# A minibinder against a Pontibacter YopX domain protein

The starting design was an 86-residue minibinder directed at a YopX protein domain-containing protein from Pontibacter.

Target sequence: MEKKKYICRWGDWDERALNTYDDREKEVTQDYFTDQNGYDEEDINAIDMLEVGEQYDVGSGNQIVERIK

Starting binder sequence: HNAAALTEDGRPARFNLEGERMTVRGHTVIINRFGPLYRGRSVIHNVELELDGKKYALPLPLGGVTTDEEALEAFRRKLEEVLAAQ

A model of the two together, with the target as the first chain:
Amino acid sequence: MEKKKYICRWGDWDERALNTYDDREKEVTQDYFTDQNGYDEEDINAIDMLEVGEQYDVGSGNQIVERIK
Amino acid sequence: HNAAALTEDGRPARFNLEGERMTVRGHTVIINRFGPLYRGRSVIHNVELELDGKKYALPLPLGGVTTDEEALEAFRRKLEEVLAAQ
């Protein structure tokens, strides 16, 4: 149980609406979040700091990352 | 401002609402996830729900909320507002 696990979901976030995410979702471990995969240092640090059950809105607002373990 | 509910330590509050079932404006609603969402340097709560079997997410301001009951009421009111605007 050493590795953190995350779910990535894609879709827009609007506080005034019921949002849907597209059907693309991906369960990953922490090593997925690299510069080569499109995550800057701010994103990587924010994702590293998540507790289980917390979510982070990645830069553009078109993705959220949730820590699940 | 859209603010998360915070503990005395300034951490985002947690609410034990996953699995709650209710009827809102005639729709069947199940809360699947209820937790903090960080956005830049701010935080809000995000609710993942099923509405009549379809999955949605609803950002939820909870500033000043401290109990599960208050959080559930805030969710119900926000969902009613959003559904009424359709």

All structures and outcomes here are computational predictions, not laboratory measurements.

The binder sat with its second strand paired, backbone to backbone, with target Gln55 and Asp57. Its fourth strand hydrogen-bonded to Asn19 in a target loop, while side chains from that strand and the helix gathered around target Leu18. Binder arginines formed salt bridges with the acidic surface.

## The fourth strand and the helix

With Ala57 to Phe and Gly63 to Pro, predicted binding improved, and both replacements were kept. Binder Phe57 preserved alanine's backbone bonds to target Asn19 and its contact with Tyr21, and also reached Arg9. Pro63 made no lasting contact. The ring may have filled spare room, although its contribution was not isolated.

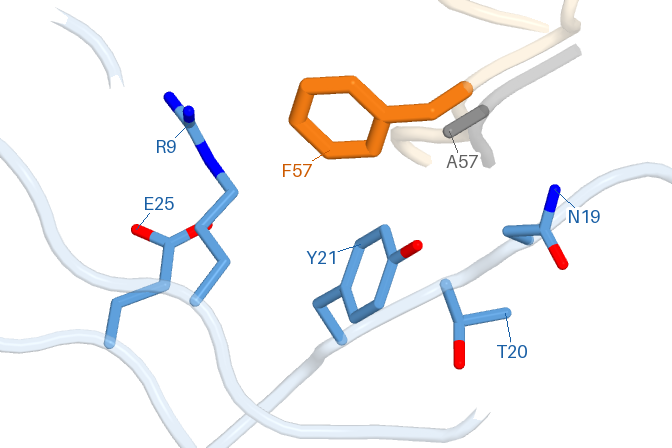
Ala57 to Phe near target Arg9, Asn19 and Tyr21, with the old side chain gray, the new one orange and target residues blue. Throughout, dashed lines are the polar contacts of just the one model drawn; the text goes by what most predictions agree on, which may be fewer bonds.

Against the target, the Lys78 to Arg mutant was predicted to perform better than the best design so far, and it was carried forward. This helix lysine had hydrogen-bonded to the backbone of target Glu15, whereas arginine only grazed Glu15 and Arg16. The contacts did not explain the gain.

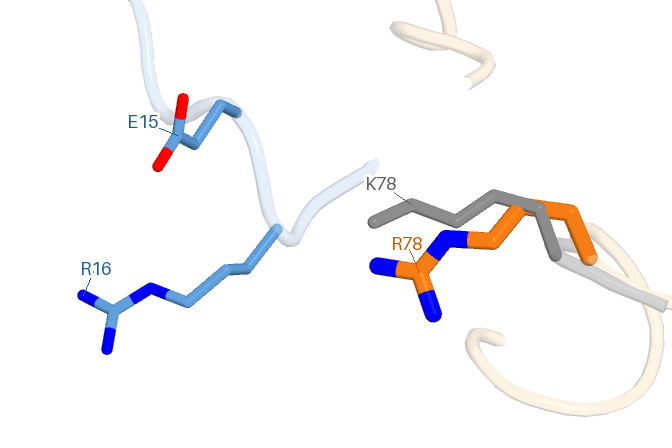
Lys78 to Arg beside target Glu15 and Arg16.

## The loop at Arg14 and the third and fourth strands

The binder bearing Arg14 to Lys and Asn46 to Val fell far below the best design so far in the prediction. Lysine traded a salt bridge to target Glu54 and a hydrogen bond to the Val52 backbone for a bridge to Glu51. Valine still met target Trp13 but lacked asparagine's hydrogen bonds to Gln55. Either loss could have mattered.

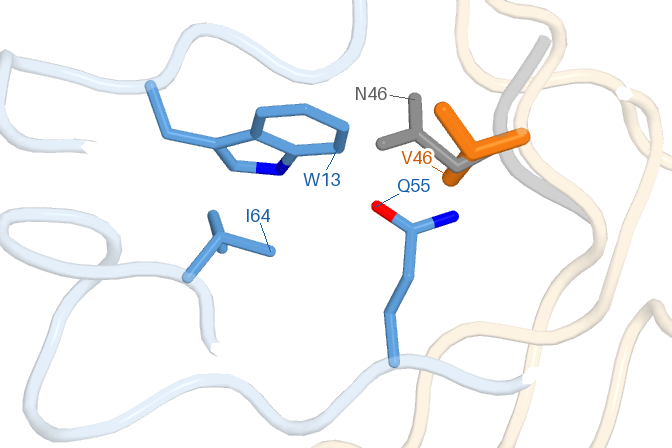
Asn46 to Val near target Trp13, Gln55 and Ile64.

With Leu58 to Phe and Pro59 to Glu, modelled binding weakened. Phenylalanine lay against target Leu18 as leucine had, but glutamate gave up proline's contacts with Trp13 and Glu15. A negative charge was probably ill suited to this acidic loop.

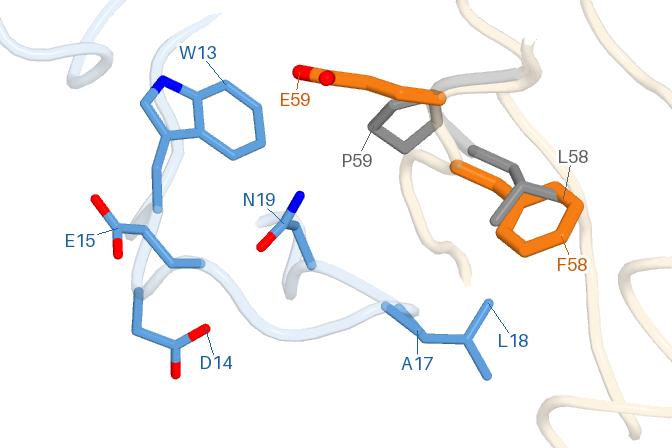
Leu58 to Phe and Pro59 to Glu near target Trp13, Glu15 and Leu18.

The Ile44 to Phe and Tyr56 to Ala mutant was predicted to perform far worse than the best design so far. Binder position 44 stayed marginal, brushing target Glu15 instead of Trp13. Ala56 retained target Leu18 but no longer reached Thr20, and neighboring Phe57 lost a hydrogen bond to Asn19. The tyrosine ring may have supported this strand edge.

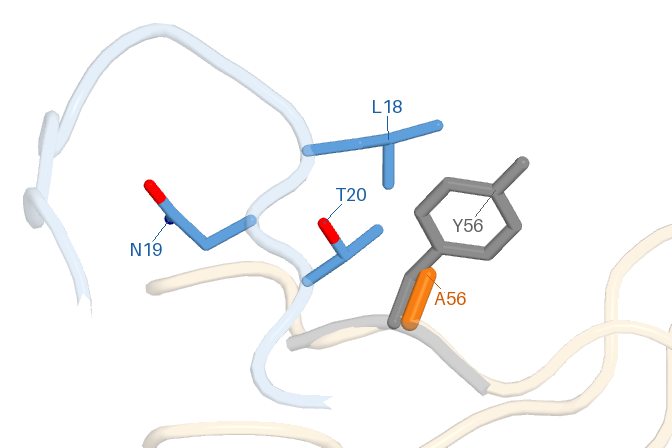
Tyr56 to Ala beside target Leu18, Asn19 and Thr20.

The binder bearing Leu58 to Phe alone underperformed the best design so far in the model. Contact with target Leu18 persisted, while binder Asn46 lost a backbone hydrogen bond to Gln55. The ring found no new partner and perhaps fitted less well than leucine.

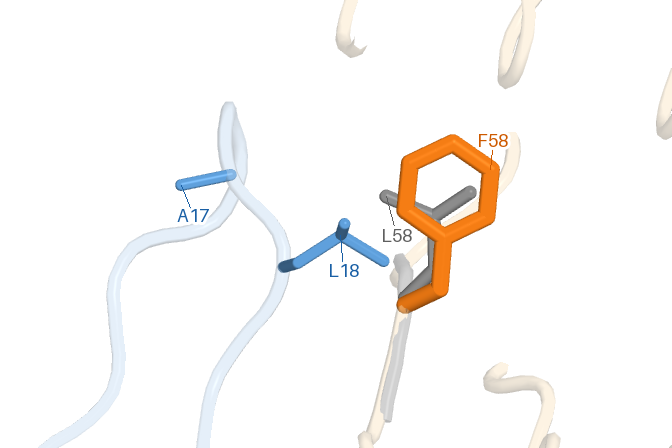
Leu58 to Phe beside target Ala17 and Leu18.

## The second strand and position 57

With Pro36 to Lys and Phe57 to Tyr, computed binding weakened. Lysine maintained the backbone pairing with target Gln55 but lost proline's contact with Glu54. Tyrosine hydrogen-bonded to target Arg9 yet left Thr20 and Ile64, and binder Glu48 lost its salt bridge to Arg9. The new bond apparently did not repay these losses.

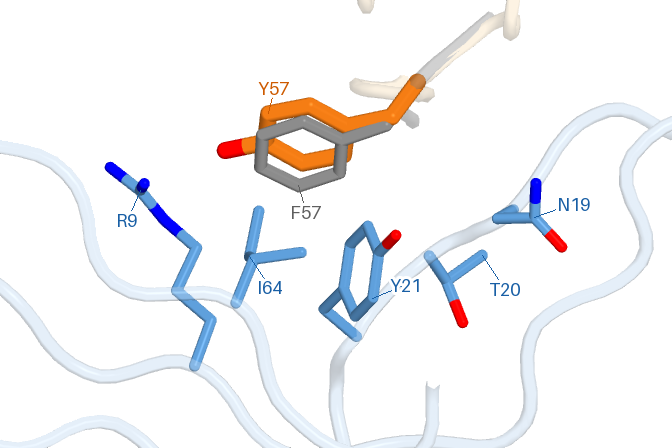
Phe57 to Tyr among target Arg9, Asn19, Thr20, Tyr21 and Ile64.

The Leu37 to Ile and Phe57 to Val mutant was expected to perform far worse than the best design so far. Isoleucine held leucine's contacts except target Trp13, and valine fell short of Arg9, Thr20 and Ile64. Both residues branch close to the backbone, which suits strands but here seemed to cost reach.

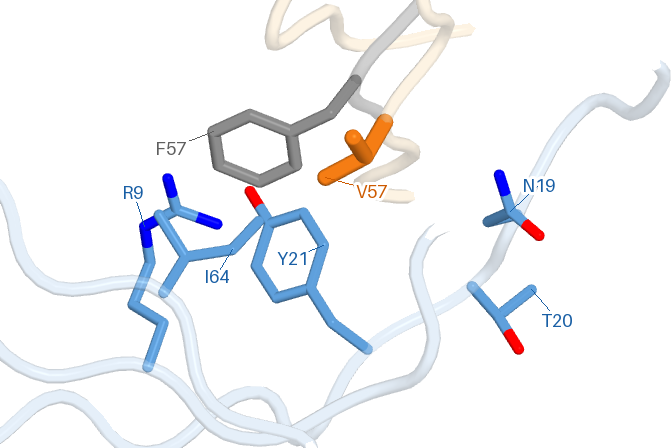
Phe57 to Val among target Arg9, Asn19, Thr20, Tyr21 and Ile64.

The binder bearing Leu37 to Val and Arg39 to Ala trailed the best design so far by a wide predicted margin. Leucine had spanned target Trp13, Gln55, Tyr56, Asp57 and Ile64, whereas valine touched only Gln55. Alanine lost arginine's contact with target Trp13 and its salt bridge to Asp57. Shortening both probably left this patch poorly covered.

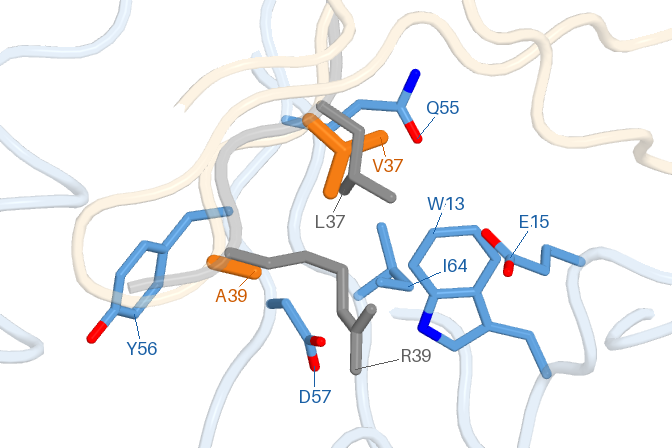
Leu37 to Val and Arg39 to Ala near target Trp13, Gln55, Asp57 and Ile64.

With Leu37 to Met and Asn46 to Trp, predicted binding weakened sharply. Methionine withdrew from target Tyr56 and Asp57. Tryptophan spread across Trp13, Tyr21, Gln55 and Ile64 and still hydrogen-bonded to Gln55. Its bulk may have crowded the site, so a broader footprint did not ensure a better fit.

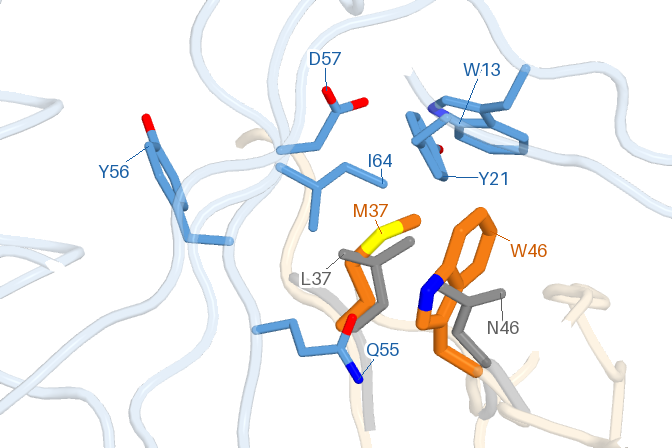
Leu37 to Met and Asn46 to Trp near target Trp13, Tyr21, Gln55 and Ile64.

The Leu37 to Lys and Phe57 to His mutant performed far worse in the model than the best design so far. Lysine gained a salt bridge to target Asp57 but abandoned Trp13, Tyr56 and Ile64. Histidine lay against Trp13, Asn19 and Tyr21, away from Arg9, Thr20 and Ile64. Polar groups seemed poor substitutes for hydrophobic packing here.

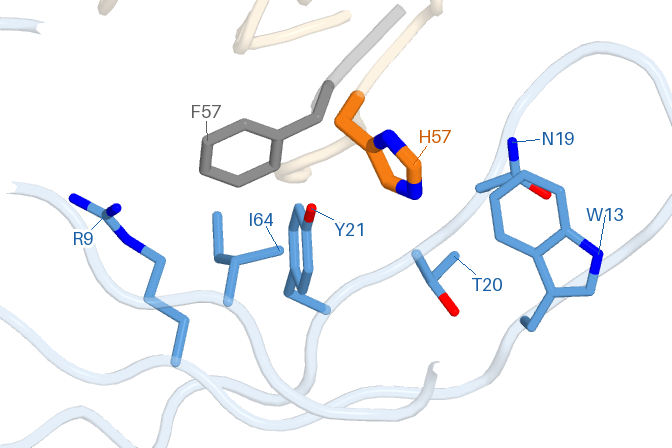
Phe57 to His near target Arg9, Trp13, Asn19, Tyr21 and Ile64.

The binder bearing Tyr38 to Arg was predicted to fall well short of the best design so far. Backbone pairing survived, and a salt bridge replaced the hydrogen bond to target Glu54, but the ring's packing against Leu50 and Glu54 vanished. This lone replacement suggested that aromatic coverage mattered more here than complementary charge.

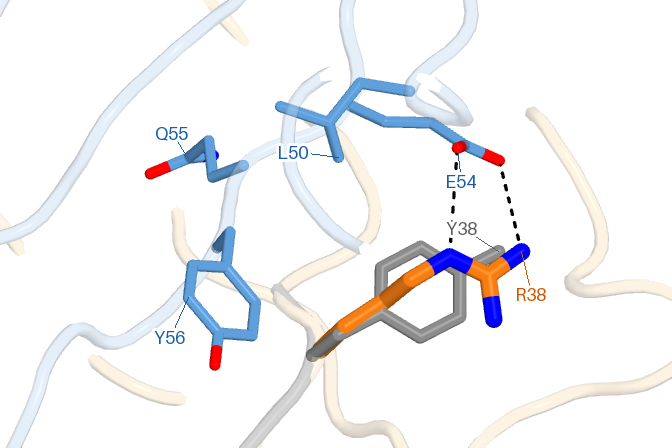
Tyr38 to Arg near target Leu50, Glu54 and Tyr56.

With Phe57 to His and Leu83 to Arg, modelled binding dropped steeply. Histidine kept the backbone bonds to target Asn19 but again missed Arg9, Thr20 and Ile64. Binder position 83 only skimmed target Leu18 either way, making histidine the likelier cause, though a helix disturbed by arginine could not be excluded.

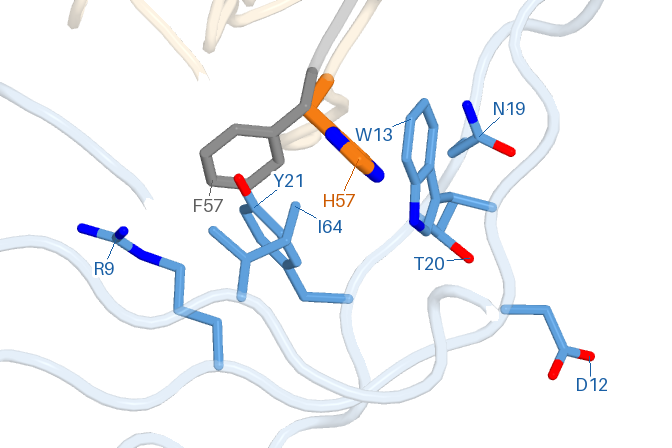
Phe57 to His near target Arg9, Asn19, Thr20, Tyr21 and Ile64.

The Leu37 to Met and Phe57 to Ala mutant was computed to perform far worse than the best design so far. Methionine touched only target Gln55 and Asp57, while the restored alanine met Trp13 and Tyr21. Neither reached target Ile64, which both previous side chains had covered, suggesting a loosened hydrophobic center.

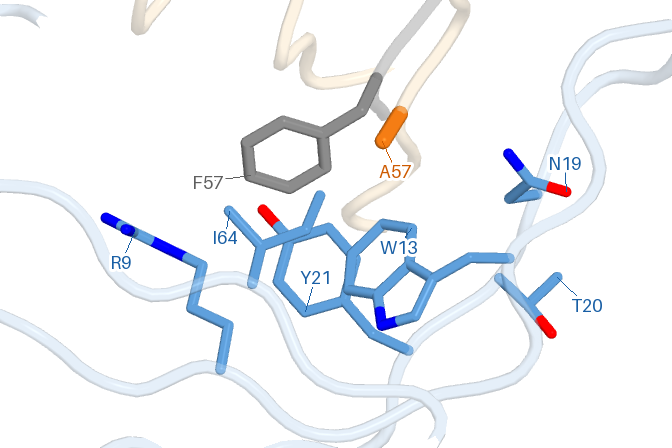
Phe57 to Ala near target Trp13, Asn19, Tyr21 and Ile64.

## The second strand and its neighbors

The binder bearing Arg39 to Ile and Ile44 to Tyr underperformed the best design so far in the prediction. Ile39 still touched target Trp13 and Asp57 but could not form the salt bridge, and Tyr44 made only glancing contact with Glu15. The missing positive charge was a plausible cause.

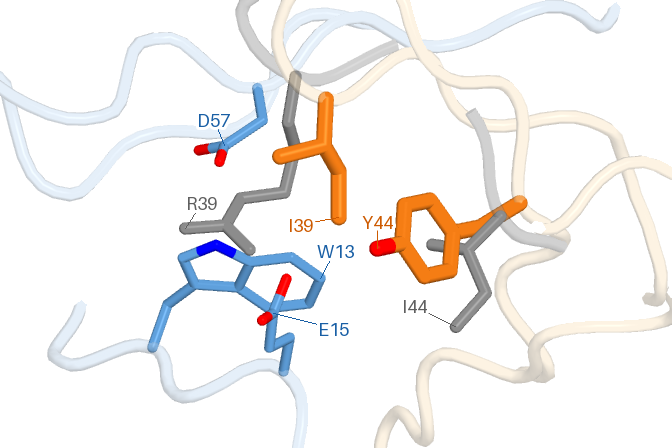
Arg39 to Ile and Ile44 to Tyr near target Trp13, Glu15 and Asp57.

With Phe34 to Ala and Tyr38 to Arg, predicted binding weakened. Binder position 34 had no persistent target contact before or after. Arginine rested against target Tyr56, again losing tyrosine's packing with Leu50 and Glu54. The contacts did not show why this pair suffered less than Tyr38 to Arg alone.

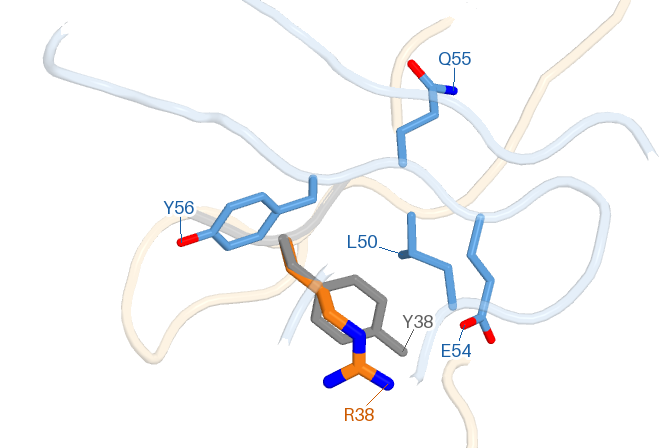
Tyr38 to Arg near target Leu50, Glu54, Gln55 and Tyr56.

The Asn32 to Asp and Gly35 to Leu mutant was predicted to perform better than the best design so far, and both replacements were kept. Binder position 32 stayed clear of the target. Glycine had scarcely met target Gly53 and Gln55, whereas leucine settled against Gln55. Binder Arg11 also gained a salt bridge to target Glu54, and Asn46 a hydrogen bond to Tyr21, though Glu48 lost its bridge to Arg9. The added packing may have helped, but leucine was never tested alone.

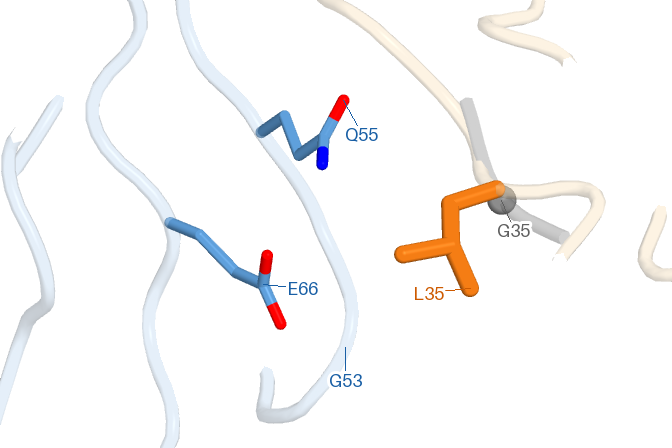
Gly35 to Leu near target Gly53, Gln55 and Glu66.

## What the target asks of a binder

The best design overall carried Asn32 to Asp, Gly35 to Leu, Ala57 to Phe, Gly63 to Pro and Lys78 to Arg. It was predicted to bind far better than the start, with a confidently modelled interface.

Final binder sequence: HNAAALTEDGRPARFNLEGERMTVRGHTVIIDRFLPLYRGRSVIHNVELELDGKKYFLPLPLPGVTTDEEALEAFRRRLEEVLAAQ

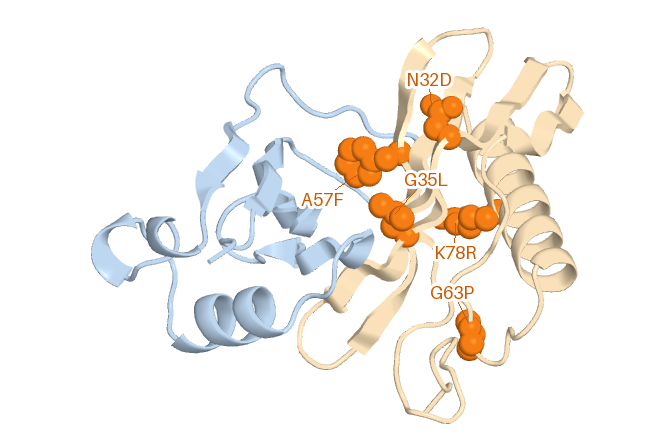
The final complex, with the target pale blue, the binder pale orange and side chains that differ from the start as orange spheres.

The predictions favored backbone pairing at two sites, binder Pro36 and Tyr38 with target Gln55 and Asp57, and binder Phe57 with target Asn19. Around these they favored fitted hydrophobic side chains: leucine at binder positions 35, 37 and 58, proline at 36 and 59, and aromatic rings at 38, 56 and 57. Binder Asn46 supplied compact hydrogen bonding to target Gln55, and arginines at 14 and 39 met the acidic rim, the latter pairing with Glu15 in the final model.

The predictions disfavored arginine at binder position 38 and phenylalanine at 58, each tested alone. Evidence from paired replacements also argued against exchanging Leu37 or Phe57, shrinking Tyr56, enlarging Asn46, neutralizing Arg39 or placing an acid at 59. Mutants that bought a salt bridge at the expense of hydrophobic packing fared poorly in the models.